# Design review: a minibinder against a Xanthomonas winged helix-turn-helix protein

The target was a winged helix-turn-helix domain-containing protein from Xanthomonas.

Target sequence: MKLSRQANLIVDHLYNNQHITSWQAEGVYRVRRLASRITELNRAGYDIRKERCEDATGQSYTRYSFTRAQKRRSTPVHPQTPEQPRFLLDRLIDLYRTYCAKELGLGGDDLDTETEDFRRFLQEAK

Starting binder sequence: SIEDEEDLSPRERFIAILDAFIERGKITERSKKALKKIFDFIEEIFGEKAAEKFMYRIYRRIRRQ

Predicted complex (target, then binder):
């Protein structure tokens, strides 16, 4: 999916900063319709969290940020590649394997079997 | 049972299931902490539906014990 120029600016900002607000988007990047750009990014597969906040005067505003999973990925030019999902998949499988070994006491073939069953479960998840 | 949790999010239902298993002596607090981490990671990467499927898998496994 092809992103607008302004959407790419927001992606770059979110990878290098904790959040963006409409004030920052307009004042720094001259992006006047941040919510529209966020919708565009969501449609392109970016995972963006929305948070309602108050400033010092008590006025409400919205902050947008990448989720932790999104932040772990390199800055993409296009929607994610298979390597990125496989890398995150391997980290998740390792977490589950550690649980099985330490909490369930599995070892050897039993641990390998349970780990592979979980890998298959994740590969079938959508 | 998880069918009775229609007003709860999948994450809230998972926590309730784990707490019930702790009360019955089926798992420890350490196991709960680890399973919550795995659930949250699945939800973050694959979404809520996948995390809910993981919840059912864990429920069935522990209930059998």
């Amino acid at each position: 999916m092809k992103l607008s120029r302004q959407a790419n600016l927001i992606v770059d900002h979110l990878y290098n900063n904790q959040h963006i607000t409409s004030w920052q988007a307009e004042g720094v990047y001259r992006v006047r319709r941040l919510a529209s750009r966020i919708t565009e990014l969501n449609r392109a597969g970016y995972d963006i969290r929305k948070e309602r906040c108050e400033d010092a005067t008590g006025q409400s505003y919205t902050r947008y940020s990448f989720t932790r999973a999104q932040k772990r990925r390199s800055t993409p030019v296009h929607p994610q590649t298979p390597e990125q999902p496989r890398f995150l998949l391997d980290r998740l499988i390792d977490l589950y394997r550690t649980y099985c070994a330490k909490e369930l006491g599995l070892g050897g073939d039993d641990l390998d079997t349970e780990t592979e069953d979980f890998r298959r479960f994740l590969q079938e998840a959508k | 049972s998880i069918e009775d949790e229609e007003d709860l999010s999948p994450r809230e239902r998972f926590i309730a299931i784990l707490d019930a298993f702790i009360e019955r002596g089926k798992i420890t607090e350490r196991s709960k902490k680890a399973l919550k981490k795995i659930f949250d990671f699945i939800e973050e990467i694959f979404g809520e539906k996948a995390a809910e499927k993981f919840m059912y898998r864990i429920y069935r496994r522990i209930r059998r014990q």

Nothing was tested at the bench; all structures and binding effects were computed predictions.

## 1. Glu6→Pro, Glu44→Phe

Against the target, the Glu6→Pro, Glu44→Phe mutant was predicted to perform better than the starting binder. Neither glutamate had held a steady contact. In a shifted pose, Phe44 on the binder's second helix met target Trp23, while binder Ile45 and Ala50 reached target Leu92 and Ala125. Pro6 stayed clear, in a loop. Added hydrophobic contact plausibly helped, though neither edit was isolated. This mutant became the parent, the base for further edits.

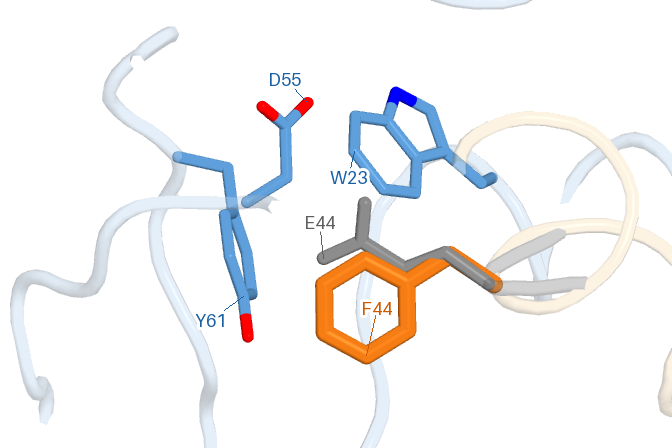
Glu44→Phe, with the old side chain gray, the new one orange, and target Trp23, Asp55 and Tyr61 blue. These views use one predicted model apiece and draw its polar contacts as dashes; the discussion ignores those that don't recur across predictions.

## 2. Phe44→Lys, Arg57→Leu

Phe44→Lys with Arg57→Leu seemed to hurt predicted binding. Lys44 gave up target Trp23. On the binder's third helix, Leu57 kept target Phe121 but could not replace arginine's salt bridge to target Glu114. Either loss could have been responsible, and the parent was retained.

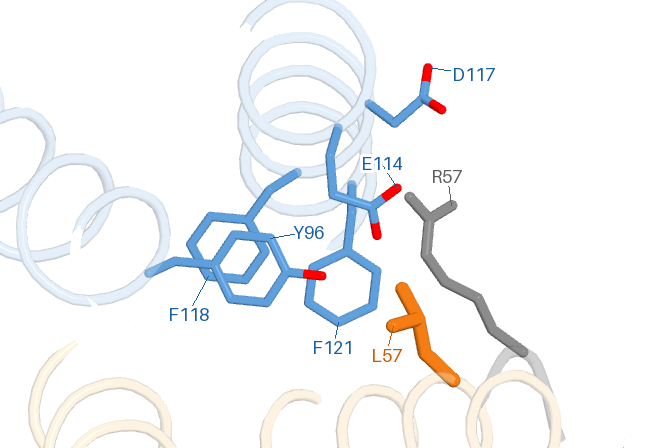
Arg57→Leu beside target Tyr96, Glu114 and Phe121.

## 3. Ser31→Ala, Phe46→Arg

With Ser31→Ala and Phe46→Arg in place, modelled binding was about as good as the parent's. Ala31 still touched target Glu103, without serine's hydrogen bond. The pose shifted, and Arg46 traded target Leu89 and Lys126 for Ala125, keeping target Leu122 and hydrogen-bonding to its backbone. Arginine's long carbon stem may have partly replaced the ring. Neither edit was kept.

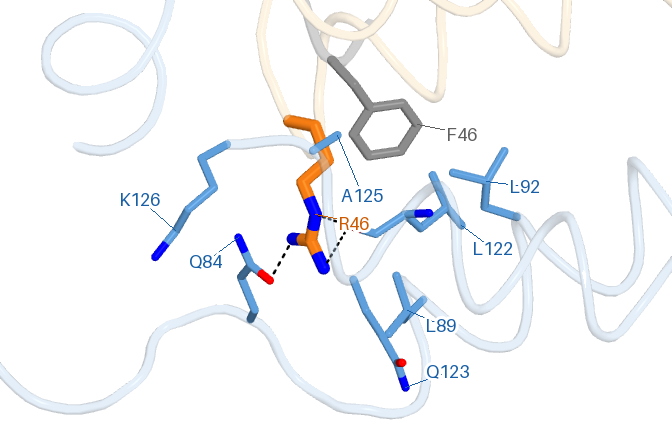
Phe46→Arg among target Leu89, Leu122, Ala125 and Lys126.

## 4. Ser31→Tyr

The Ser31→Tyr form was predicted to perform far worse than the parent. Serine had hydrogen-bonded to target Glu103, whereas the mutant could not be placed reliably and was dropped. Since alanine had been tolerated here, crowding by the ring was a likelier cause than the missing bond.

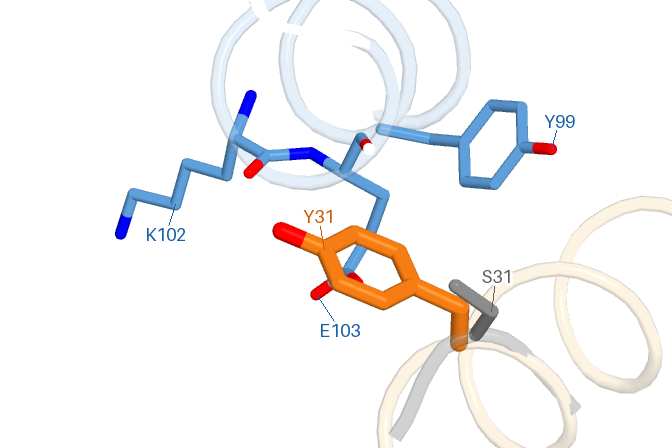
Ser31→Tyr overlaid on the parent's pose, near target Tyr99, Lys102 and Glu103.

## 5. Leu35→Ala, Arg57→Tyr, Gln65→Leu

Leu35→Ala, Arg57→Tyr and Gln65→Leu together seemed binding-neutral in the prediction. Ala35 still met target Tyr99, and binder position 65 still grazed target Leu104. Tyr57 replaced the salt bridge to target Glu114 with a hydrogen bond and lay against target Tyr96, Phe118 and Phe121. That aromatic packing may have offset losses elsewhere, including binder Phe44's contact with target Trp23. The parent stood.

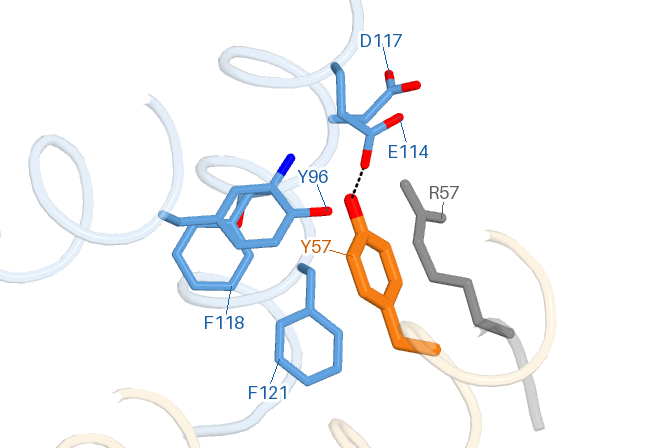
Arg57→Tyr with target Tyr96, Glu114, Phe118 and Phe121.

## 6. Phe41→Leu

With Phe41→Leu in place, the target was predicted to be engaged better than by the parent. The ring, on the second helix, had touched target Trp23, Leu92 and Leu95; leucine rested against target Arg91 and Leu92. Binder Phe44 also left target Trp23, suggesting that contact was dispensable. A smaller, branched hydrophobe probably fitted this target helix more comfortably. The edit was carried forward.

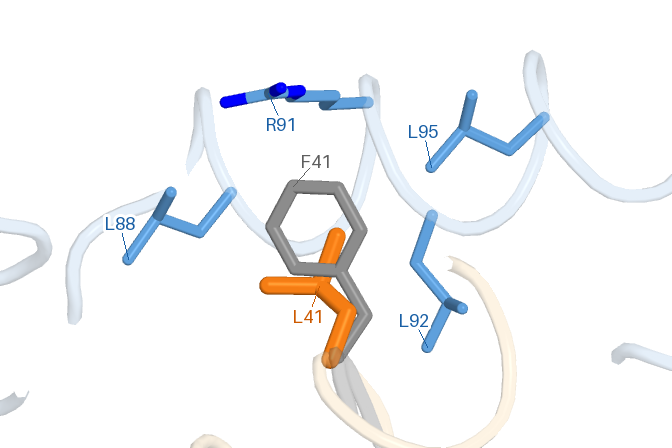
Phe41→Leu facing target Leu88, Arg91, Leu92 and Leu95.

## 7. Glu23→Arg, Glu48→Asp

The Glu23→Arg, Glu48→Asp form performed on a par with the parent in the model. These positions, on the first and third helices, had no lasting target contact before or after, which probably explained why even a charge reversal mattered little. Neither edit was adopted.

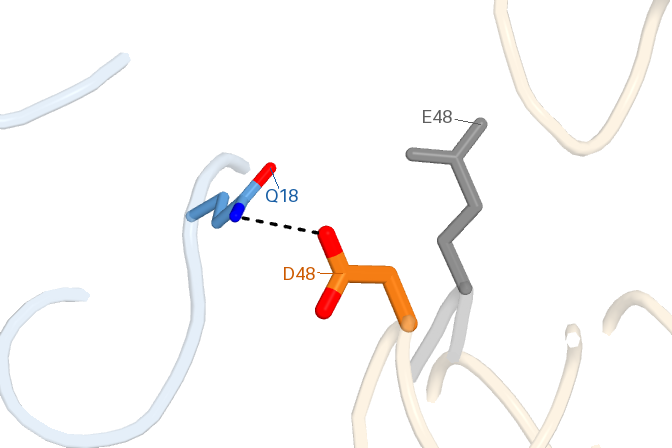
Glu48→Asp with target Gln18.

## 8. Asp4→Phe

Asp4→Phe appeared neutral for predicted binding. Although the pose moved, neither side chain settled on the target from this loop near the binder's N-terminus, so the ring apparently had nothing to grip. The parent was unchanged.

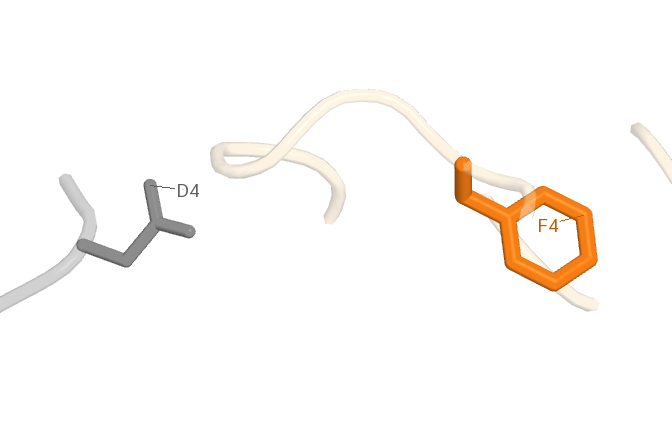
Asp4→Phe, with no target residue near enough to draw.

## 9. Ser31→Tyr, Glu43→Thr, Phe44→Thr

With Ser31→Tyr, Glu43→Thr and Phe44→Thr, predicted engagement was far worse than the parent's. No credible pose emerged, and the mutant was discarded. In the parent, Ser31 had bonded to target Glu103, Phe44 had leaned on target Leu88, and Glu43 had lacked a steady partner. Tyr31 alone had already caused a similar collapse, so the threonines could not be judged.

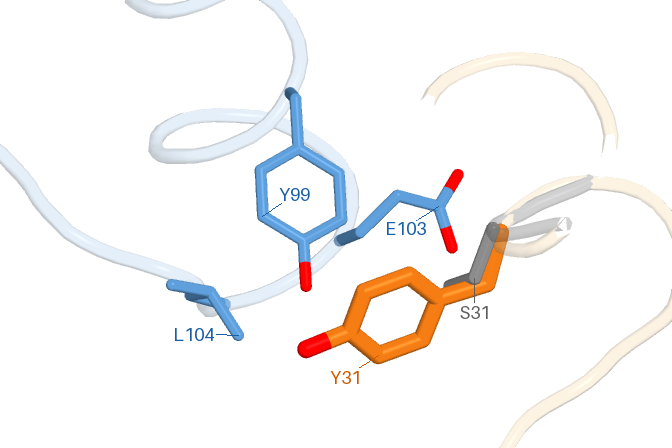
Ser31→Tyr overlaid on the parent's pose, with target Tyr99, Glu103 and Leu104.

## 10. Leu35→Asp, Ile38→Met, Glu48→Leu

Against the target, the Leu35→Asp, Ile38→Met, Glu48→Leu form was expected to perform far worse than the parent. Its placement was uncertain, and it was set aside. Leu35 had touched target Tyr99, Ile38 had spanned target Leu95, Tyr96 and Tyr99, and Glu48 had stayed outside the interface. Burying a carboxylate against an aromatic surface may have been costly, as may losing isoleucine's branched shape.

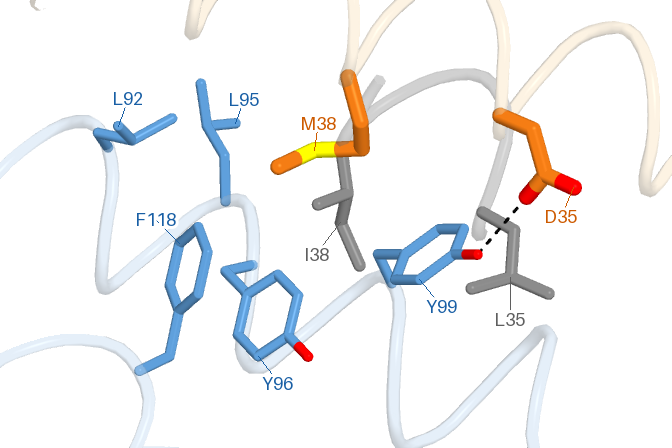
Ile38→Met and Leu35→Asp near target Leu95, Tyr96 and Tyr99.

## 11. Ala34→Ser, Leu35→Glu, Phe54→Tyr

Ala34→Ser, Leu35→Glu and Phe54→Tyr seemed to hurt modelled binding severely. The binder shifted: its positions 34 and 35 left target Tyr99, and its position 54 left target Tyr96, Phe118 and Phe121. An acid at 35 was again suspect, but so was a hydroxyl introduced into the aromatic cluster. None was retained.

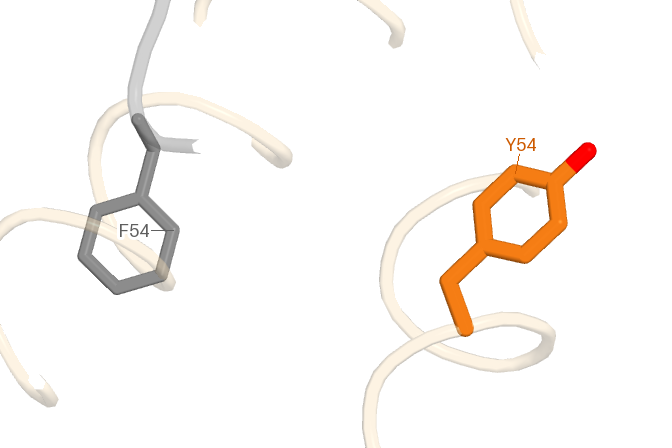
Phe54→Tyr, with no target residue within drawing range.

## 12. Leu35→Phe, Phe46→Ser

With Leu35→Phe and Phe46→Ser in place, computed engagement fell far below the parent's. There was no dependable pose to inspect. Phe35 may have crowded target Tyr99, where leucine and alanine had fitted, while Ser46 was probably too small and polar to cover target Leu89, Leu122 and Lys126 as phenylalanine had. Both edits were dropped.

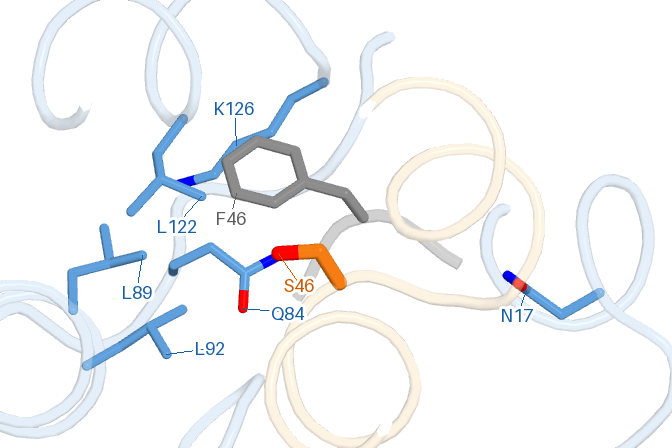
Phe46→Ser among target Leu89, Leu92, Leu122 and Lys126.

## 13. Phe46→His, Phe54→Leu

The Phe46→His, Phe54→Leu form was predicted to perform far worse than the parent. It found no convincing position on the target and was not kept. Histidine brought polarity where Phe46 had met target Leu89 and Leu122, and leucine removed the ring facing target Tyr96, Phe118 and Phe121. Disturbing both hydrophobic patches at once probably cost too much.

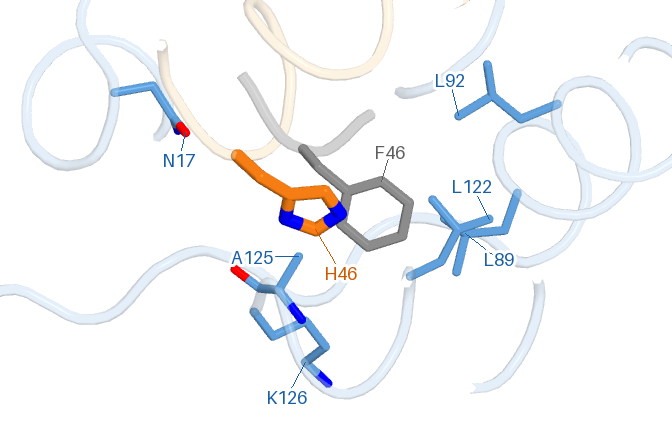
Phe46→His with target Leu89, Leu122, Ala125 and Lys126.

## 14. Glu12→Trp, Ile45→Trp

Glu12→Trp with Ile45→Trp appeared to weaken predicted binding. In a changed pose, binder position 12, previously unengaged on the first helix, met target Leu14, Tyr15, Asn17, Phe66 and Lys71. Position 45 exchanged target Leu88 and Leu92 for Arg86, and the binder's second helix lost contacts with target Tyr99 and Arg91. The new patch apparently did not repay those losses, and the parent remained.

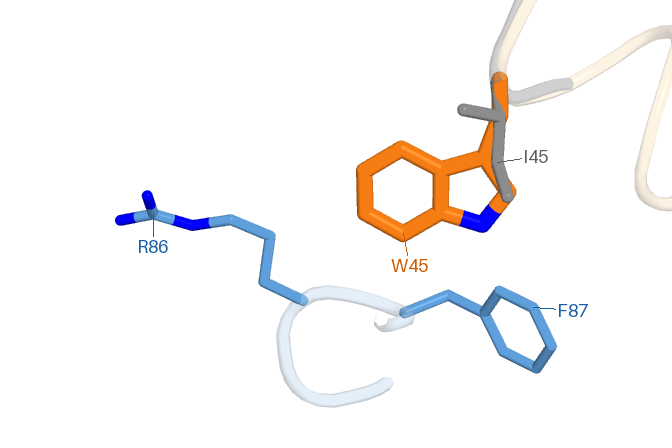
Ile45→Trp beside target Arg86 and Phe87.

## 15. Ala34→Ser

With Ala34→Ser in place, the modelled target was engaged about as well as by the parent. Serine, nearly as small as alanine, preserved the contact with target Tyr99. This pointed to Glu35, Tyr54 or the combination as the trouble in mutant 11. Alanine was retained.

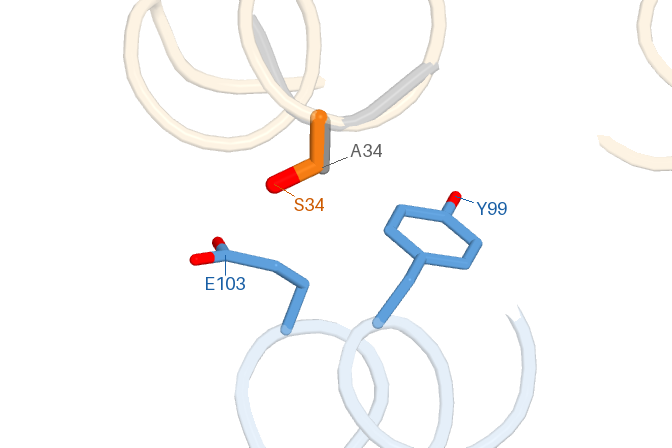
Ala34→Ser near target Tyr99 and Glu103.

## 16. Lys37→Asp, Ala50→Val, Ile58→Glu

Against the target, the Lys37→Asp, Ala50→Val, Ile58→Glu form was predicted to outperform the parent. Val50, on the third helix, extended alanine's contact with target Ala125 to Lys126. At previously unengaged positions, Asp37 only brushed target Leu95, and Glu58 skimmed target Tyr96 and Tyr99. Binder Lys53 gained a hydrogen bond to the backbone of target Ala125, and binder Arg57 one to target Tyr96. The third helix may have seated more snugly, though no single edit could be credited. This mutant became the parent.

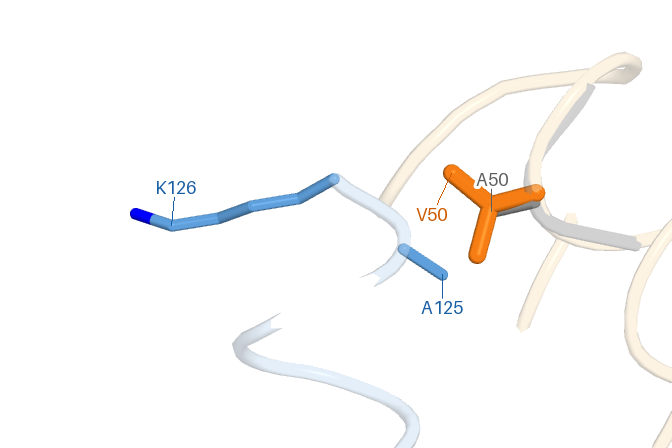
Ala50→Val against target Ala125 and Lys126.

## 17. Phe44→Leu, Phe54→Gln, Arg57→Lys

Phe44→Leu, Phe54→Gln and Arg57→Lys seemed to hurt computed binding. Phe44 had rested on target Pro79 and Leu88, whereas leucine merely grazed target Gln80 and Leu88. Gln54 kept target Phe118 and Phe121 but lost Tyr96. Lys57 held none of arginine's contacts with target Tyr96, Glu114 and Phe121, hinting that charge alone was insufficient. The edits were rejected.

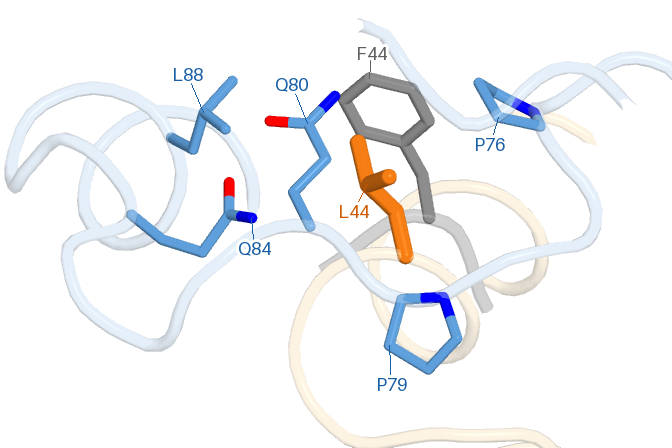
Phe44→Leu with target Pro79, Gln80 and Leu88.

## 18. Phe54→Leu, Glu58→Leu, Arg61→Asn

With Phe54→Leu, Glu58→Leu and Arg61→Asn, predicted engagement was far poorer than the parent's. Leu54 lost target Tyr96, although Leu58 now pressed against it. Binder position 61 stayed marginal, moving from target Leu104 to Tyr96 and Glu114. The pose shifted and the hydrogen bonds gained in mutant 16 vanished, suggesting that the third helix had been unseated. The parent was kept.

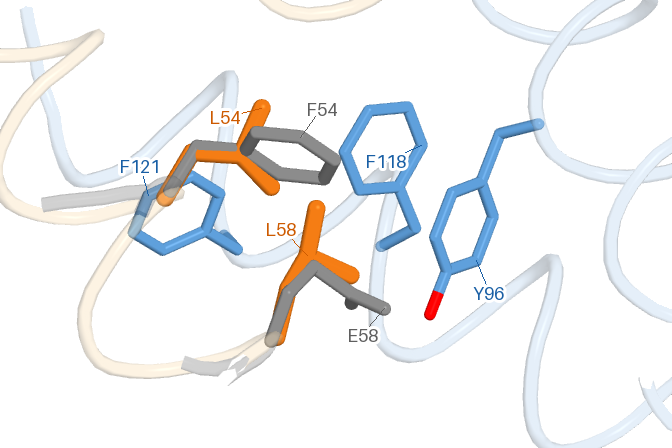
Phe54→Leu and Glu58→Leu facing target Tyr96, Phe118 and Phe121.

## The resulting design

Mutant 16 was the best overall, with far better predicted binding than the start and a confidently modelled interface. It carried Glu6→Pro, Lys37→Asp, Phe41→Leu, Glu44→Phe, Ala50→Val and Ile58→Glu.

Final binder sequence: SIEDEPDLSPRERFIAILDAFIERGKITERSKKALKDIFDLIEFIFGEKVAEKFMYREYRRIRRQ

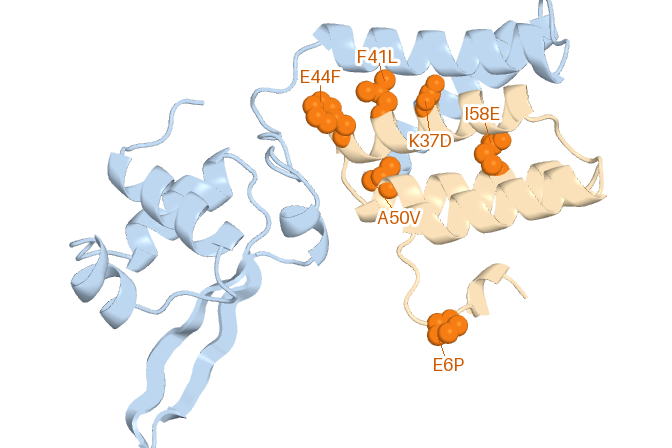
The final complex, with the target pale blue, the binder pale orange, and side chains changed from the start as orange spheres.

## What the target wanted

The predictions favored a hydrophobic face on the binder's second and third helices. Binder Ile38, Leu41, Ile42, Phe44, Ile45 and Phe46 covered the target's leucine-rich surface, binder Val50 met target Ala125 and Lys126, and binder Phe54 joined target Tyr96, Phe118 and Phe121. Fit seemed to matter more than bulk: leucine at 41 was the only gain traced to a single edit.

Around that face, the favored design paired binder Arg30 and Ser31 with target Glu103, and binder Lys53 with the backbone of target Ala125. Binder position 57 seemed to suit a side chain that could both pack and bond to target Glu114, either arginine or possibly tyrosine. Serine or alanine suited binder positions 31 and 34, and leucine or alanine suited 35, while the edits at 4, 23 and 48 mattered little.

The predictions argued most directly against tyrosine at binder position 31. Less certainly, because the edits came in combinations, they disfavored acids or phenylalanine at 35, tryptophan at 45, serine or histidine at 46, and every replacement tried for Phe44 or Phe54.